# Designing a nanobody against an AsnC/Lrp ligand binding domain

The target is the transcription regulator AsnC/Lrp ligand binding domain-containing protein from Nitrososphaerota, possibly just one domain of it.

Target sequence: MEKSSVTYAPPEAAFIMINCEMGYELSVEEELRNITGITEIERTIGNYDIVAKVEVQSVKTLRDIITFKIRRIKEVRSTTTLMCIDSTLPMIAQ

Starting nanobody, numbered sequentially along the chain: DVQLQASGGGSVQAGGSLRLSCVASQNVLDFVGMGWYRQVPGSQRERVALIFLNKATYAGSVEGRFTISRDNAKNSIYLQMNNLKPEDSAVYYCRAEYLQDYWGQGTQVTVSS

A model of the two together, with the target as the first chain:
């Protein structure tokens, strides 16, 4: 059987630091789990309530998920985006 | 607004091959995932094949016979269906995951013994 012809495209990734309305951290986490493109979710202690990782194939889609899915969750007060840098690419200067 | 146009269905004898195509109205790399589903009347749609983050996965019943592929330049995904069996007869739908789910209108595949 021939293998699938799936053209490689490096993923775009970001960590989204999320603050929630007090007492709603669990419900926000549940809503985040239903968002396609979020691959990791951690509840945290400190300046942020939740950290989510978004992995997609384009920056446009990354921005759209943040704007139209994550920020649309009712009890999300704020988000801060940290774009992942792919500094370990094997290509020299290319 | 995302639109998906599926084609390539038809009638074929058991053991034959068909290739389904699905053309998207935007860059297919913008979708989080794309795939093929099929439905027999009276049953729920079942996943046949999925591309997610450059990885292809298949339902066990089609593994080794069907191949999903993606052509980014043509904004398309394909399903190569080989060694077709009568139980593969169904309406095949392409699906794209983005901000919500988008579905094509389906294409009929009929495999006769």
């Amino acid at each position: 059987m021939e293998k699938s012809s799936v053209t490689y495209a490096p993923p775009e990734a970001a960590f989204i630091m999320i603050n929630c309305e007090m007492g709603y951290e669990l419900s926000v986490e549940e809503e985040l789990r239903n968002i396609t493109g979020i691959t990791e979710i951690e509840r945290t202690i400190g300046n942020y309530d939740i950290v989510a990782k978004v992995e997609v194939q384009s920056v446009k889609t990354l921005r759209d998920i943040i704007t139209f899915k994550i920020r649309r969750i009712k009890e999300v007060r704020s988000t801060t985006t940290l774009m992942c840098i792919d500094s370990t690419l094997p290509m020299i200067a290319q | 607004d995302v639109q998906l146009q599926a084609s390539g269905g038809g009638s074929v004898q058991a053991g034959g091959s068909l290739r389904l195509s699905c053309v998207a109205s935007q860059n297919v790399l913008d979708f989080v995932g794309m795939g093929w589903y099929r439905q027999v009347p009276g049953s729920q749609r079942e996943r046949v094949a999925l591309i997610f983050l450059n990885k292809a996965t298949y339902a066990g019943s089609v593994e080794g016979r069907f191949t999903i592929s993606r052509d980014n330049a043509k904004n398309s995904i394909y399903l190569q269906m080989n060694n077709l069996k009568p139980e593969d007869s169904a309406v095949y739908y392409c699906r794209a995951e983005y901000l919500q789910d988008y579905w094509g209108q389906g294409t009929q595949v009929t495999v006769s013994s």

Every structure and binding outcome here comes from prediction rather than experiment.

## CDR3, CDR1 and the target's helical surface

The first candidate, L99M in the nanobody's CDR3, is predicted to impair binding. Leucine rests against target D64, I65, F68 and K69, and its backbone hydrogen-bonds to K69. Methionine is also hydrophobic, but the model cannot place this variant with confidence. A flexible, unbranched chain may fit this helical patch less snugly.

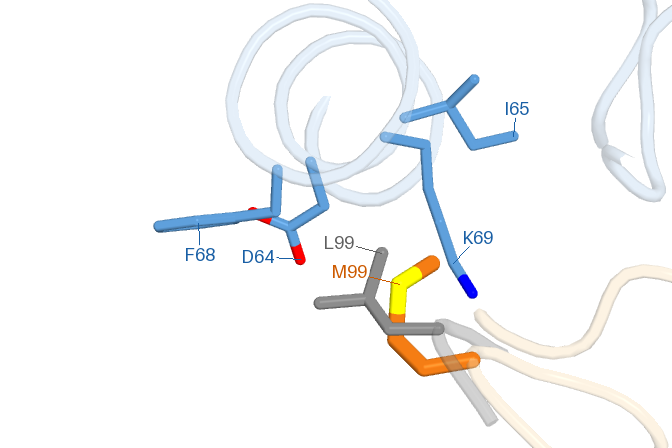
L99M beside target D64, I65, F68 and K69, with the old side chain in gray, the new one in orange and target residues in blue. Each close-up shows one of several predicted models, with close polar atoms joined by dashes; the description keeps to bonds found in a majority of the models.

E97A, also in CDR3, is predicted to impair binding too. The glutamate lies against T36 in a target loop, and trimming it to a methyl group leaves no reliable docking. Its reach or its polarity probably helps here.

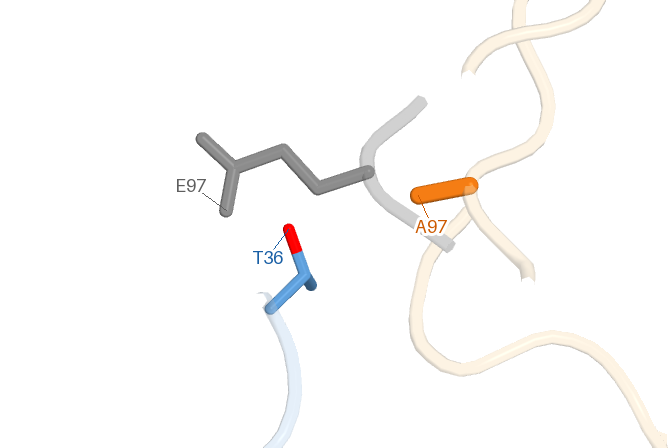
E97A near target T36.

With L99F, the predicted impairment is large. Leucine's contacts with target D64, I65, F68 and K69 give way to an uncertain arrangement. Although a ring might seem a natural partner for F68, the site appears to be selective about shape.

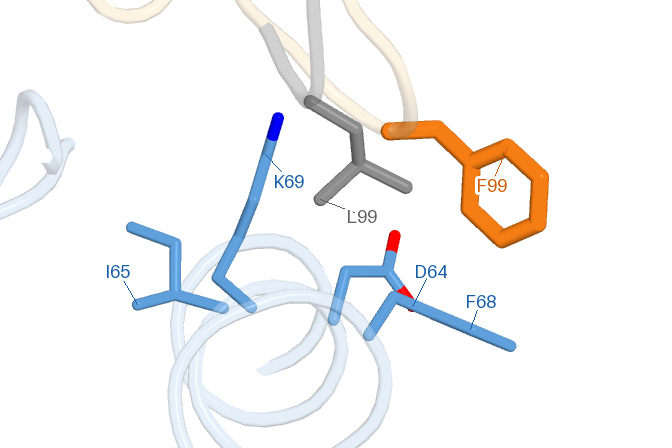
L99F with target D64, I65, F68 and K69.

In CDR1, Q26F is predicted to impair binding. Glutamine only grazes target K60, yet the phenylalanine variant has no dependable placement. So slight a contact does not explain the result.

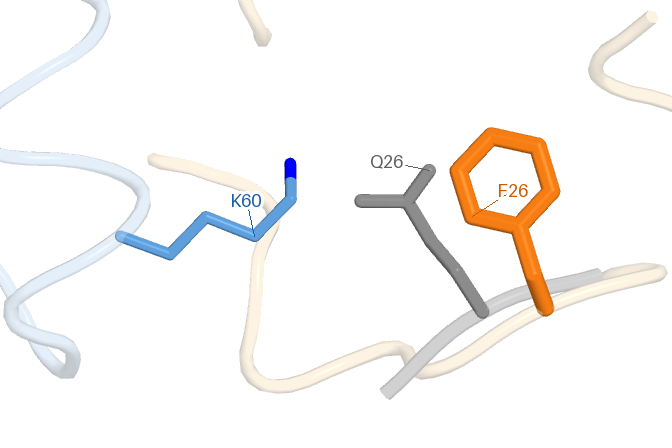
Q26F near target K60.

Binding is also expected to suffer with V32Q. This CDR1 valine sits against target T36, and the docking becomes uncertain with glutamine. A longer, polar side chain may be hard to accommodate where a compact hydrophobic one fits.

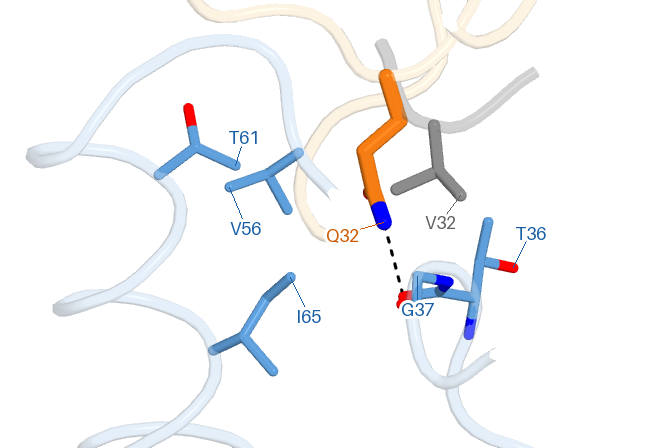
V32Q among target T36, G37, V56, T61 and I65.

Back in CDR3, Y98S is predicted to impair binding severely. Tyrosine hydrogen-bonds to target K60 and D64 while leaning on T61. Serine keeps a hydroxyl but is probably too short to deliver it to those partners, and no convincing complex emerges.

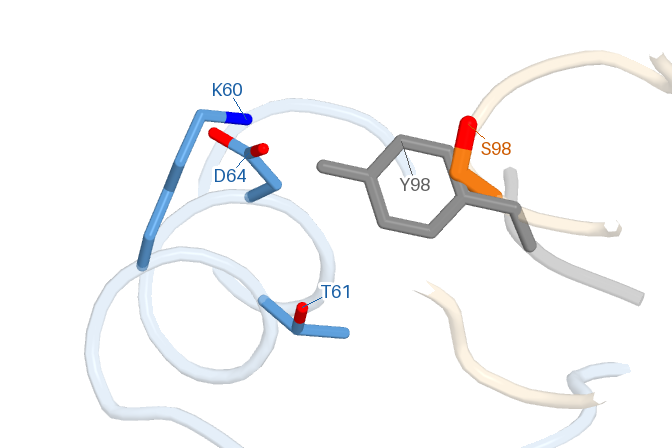
Y98S with target K60, T61 and D64.

Y98F likewise brings a large predicted impairment. It keeps the ring and removes only the hydroxyl, which can both donate and accept hydrogen bonds, and the docking is again unreliable. Together, the two substitutions suggest that target K60 and D64 need a hydroxyl held at tyrosine's reach.

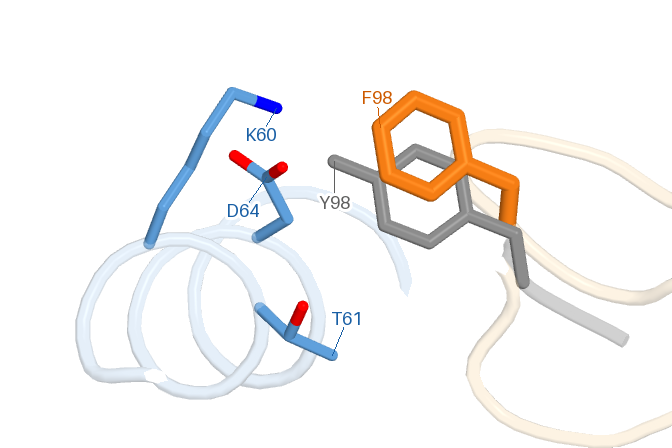
Y98F beside target K60, T61 and D64.

## CDR2, CDR1 and the target's N-terminal loop

I51W, in CDR2, is predicted to impair binding. Isoleucine brushes target V6, whereas tryptophan finds no lasting partner, and the nanobody's L99 loses touch with target I65. The bulky ring may shift how the whole nanobody sits. The starting sequence remains the working design.

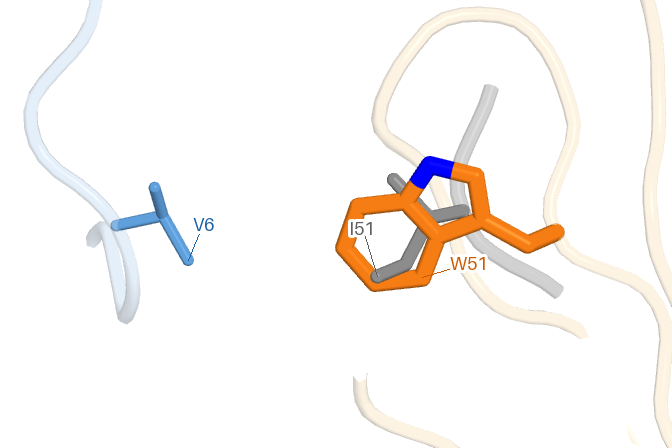
I51W near target V6.

Next door, F52Q is predicted to improve binding, and it enters the working design. Neither side chain holds a steady contact with the target. The gains appear in the nanobody's framework, where R70 adds a backbone hydrogen bond to target T7 and N72 settles against the same residue. The effect is presumably indirect.

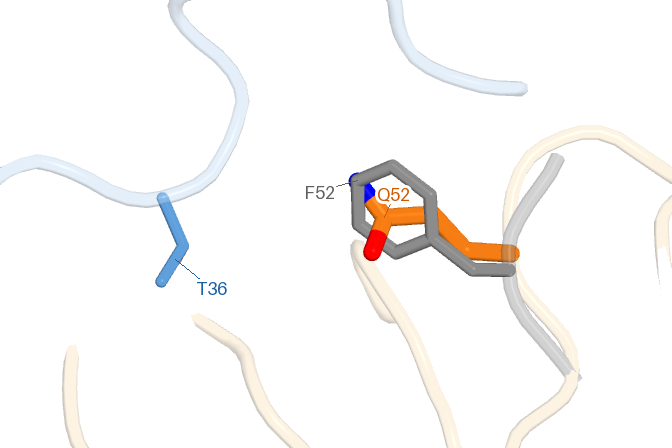
F52Q near target T36.

The triple mutation L29F/D30L/N54S is predicted to impair binding. At CDR1 position 29, phenylalanine keeps target Q57 but trades A9 for S58. Leucine at 30 retains the backbone bond to target T61 and gives up aspartate's hydrogen bond to S58. In CDR2, asparagine touches target Y8 and A9 and bonds to A9's backbone, while serine turns to T7 instead.

The nanobody's V32 also leaves target G37, and its S69 and R70 lose their hold on target S5. The blame cannot be assigned to any one mutation.

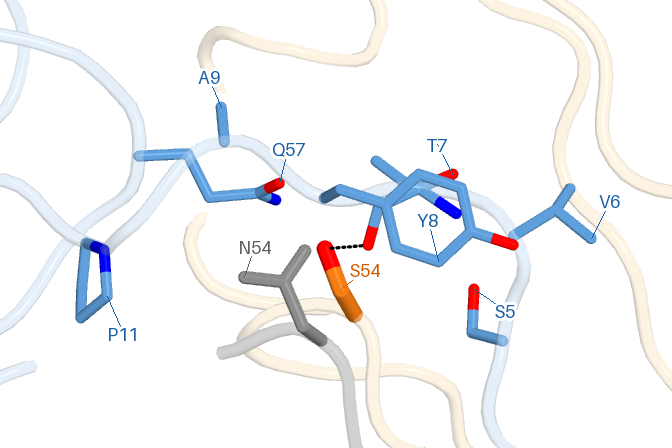
N54S with target S5, V6, T7, Y8, A9, P11 and Q57.

For L53V/K55L/A56Y, all in CDR2, the model predicts sharply impaired binding. The nanobody's L53 lies against E55 and V56 on a target strand, its K55 has no steady partner, and its A56 skims target V6. The variant cannot be docked confidently. Shortening the leucine or crowding V6 with tyrosine could each contribute, but the effects are not separable.

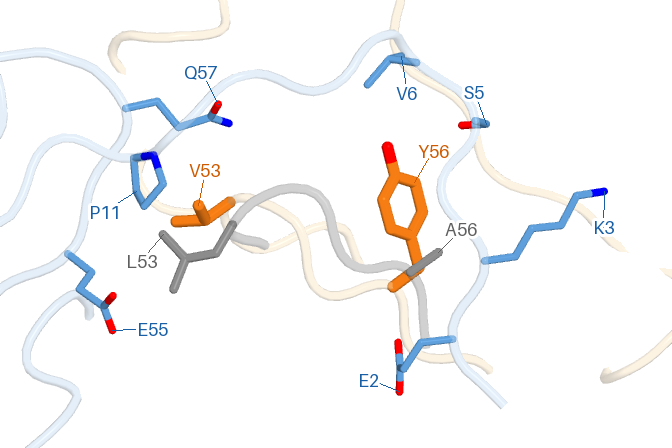
L53V and A56Y amid target E2, K3, S5, V6, P11, E55 and Q57.

L29D is predicted to impair binding heavily. Leucine nestles against target A9 and Q57, while aspartate makes only glancing contact with Q57, S58 and T61. The nanobody's E97 gains a hydrogen bond to target T36, but I51 loses target V6, and S69 and R70 lose target S5. A small charged group seems a poor substitute for hydrophobic packing here.

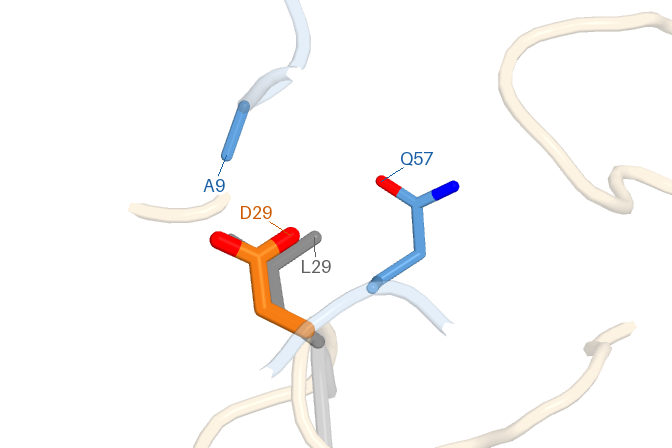
L29D beside target A9 and Q57.

With I51V, predicted binding improves, and the working design now carries I51V/F52Q. Valine touches target V6 just as isoleucine does in this background, while the nanobody's V32 loses contact with target G37. These contacts do not account for the gain.

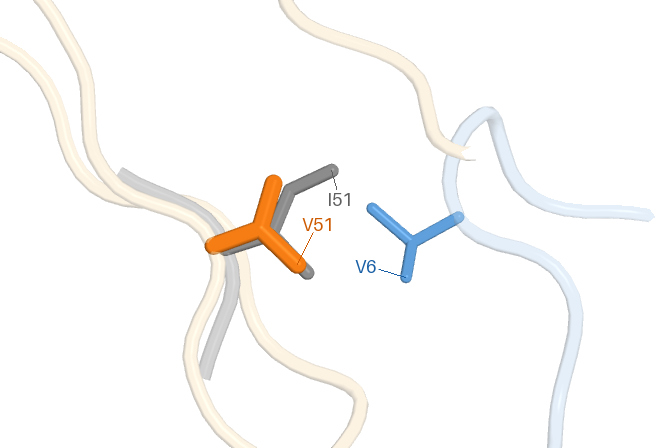
I51V next to target V6.

## Across the three CDRs

G33D/V51I/D101V is predicted to improve binding, and all three mutations carry forward, returning position 51 to isoleucine. Aspartate at CDR1 position 33 lightly touches target T36, where glycine had no steady contact. Position 51 stays against target V6, and CDR3 position 101 has no stable partner before or after.

Elsewhere, the nanobody's V32 gains target V56, E97 hydrogen-bonds to target T36, and Y98 adds packing against target D64, although R70 loses a backbone-to-backbone bond with target T7. CDR1 and CDR3 may be better seated, but the credit belongs to the set.

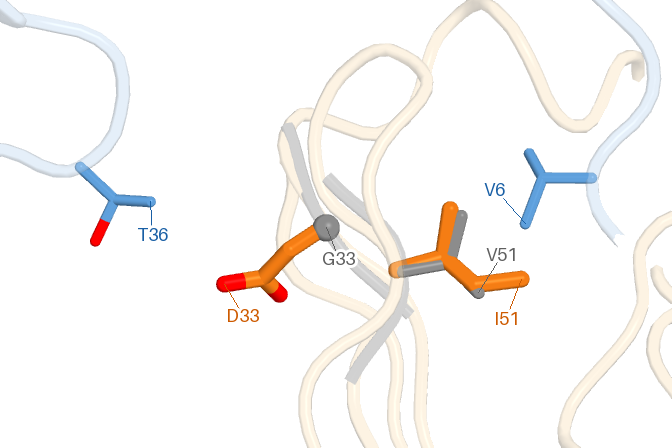
V51I and G33D with target V6 and T36.

Q52S/L53N/Y98W is predicted to impair binding by a wide margin. In the working design, Q52 skims target T36 and G37, L53 covers target E55, V56 and Q57, and Y98 bonds to target K60 and D64. The variant yields no trustworthy complex. Losing tyrosine's hydroxyl fits the earlier results at 98, though making position 53 polar or shortening 52 could matter too.

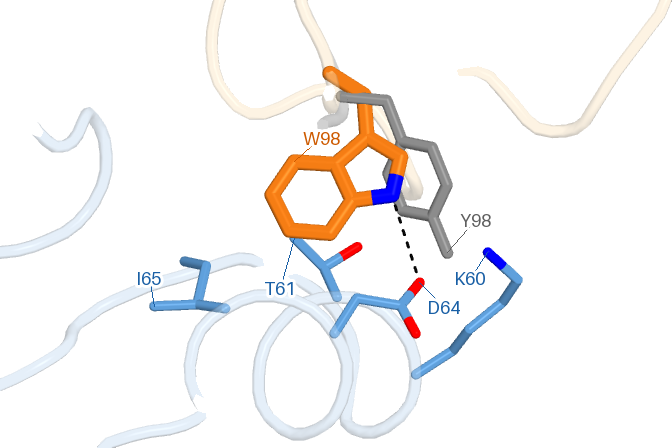
Y98W with target K60, T61, D64 and I65.

The model expects I51F to impair binding. Phenylalanine meets target Y8 instead of V6. The nanobody's L53 gains target P11 but loses Q57, L29 leaves target A9, and framework I68 loses its backbone bond to target S5. As with tryptophan, an aromatic ring here seems to unsettle contacts well beyond its own.

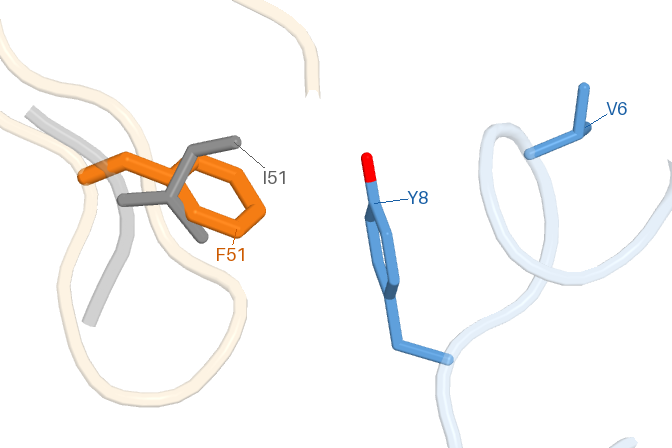
I51F near target V6 and Y8.

L99Y is predicted to impair binding greatly. Tyrosine preserves the contacts with target D64, F68 and K69, including the backbone hydrogen bond, but no longer touches I65. Read alongside methionine and phenylalanine, this suggests that leucine's compact, branched shape suits the patch particularly well.

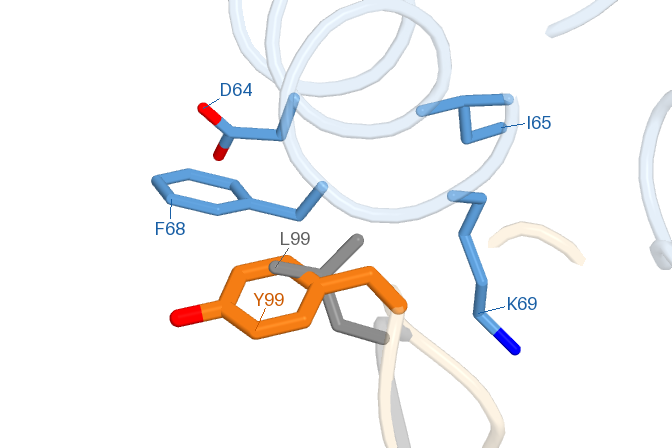
L99Y against target D64, I65, F68 and K69.

## The resulting complex

The best design differs from the start by G33D/F52Q/D101V. It is predicted to bind far better than the starting nanobody, with moderate confidence in the modelled interface.

Its sequence: DVQLQASGGGSVQAGGSLRLSCVASQNVLDFVDMGWYRQVPGSQRERVALIQLNKATYAGSVEGRFTISRDNAKNSIYLQMNNLKPEDSAVYYCRAEYLQVYWGQGTQVTVSS

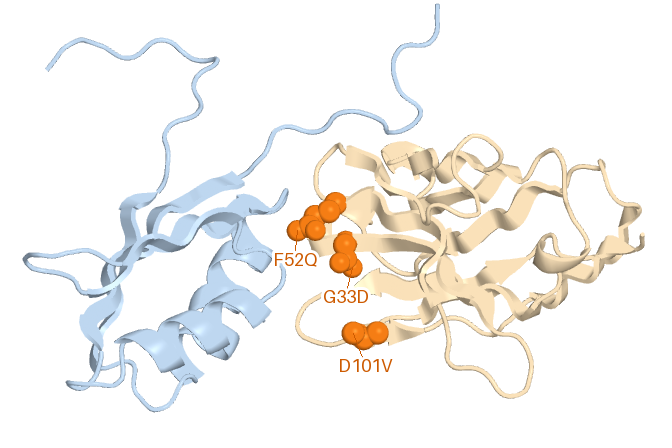
The whole final complex, with the target in pale blue, the nanobody in pale orange and side chains that differ from the start as orange spheres.

## What this target wants from a binder

At the target's helical surface, the predictions favor tyrosine at nanobody position 98, bonding to K60 and D64, and leucine at 99, set against D64, I65, F68 and K69. Even close chemical relatives fare poorly at both positions.

Around target T36, they favor glutamate at nanobody position 97 and a compact valine at 32. Position 29 appears to need a hydrophobic side chain, such as leucine, against target A9 and Q57. The best design also keeps D30 bonded to target S58 and T61, L53 against target E55, V56 and Q57, and N54 bonded to target A9 and Q57, though none of these three is tested alone.

Along the target's N-terminal loop, the models prefer isoleucine or valine at nanobody position 51 beside V6, with framework residues 68 to 70 holding target S5 and T7, largely through backbone hydrogen bonds. At the margins they favor glutamine at 52, along with D33 and V101 as part of a combined change.

The predictions argue against aromatic rings at nanobody positions 51 and 99, phenylalanine at 26, aspartate at 29, glutamine at 32, trimming E97 to alanine, and giving up the tyrosine at 98.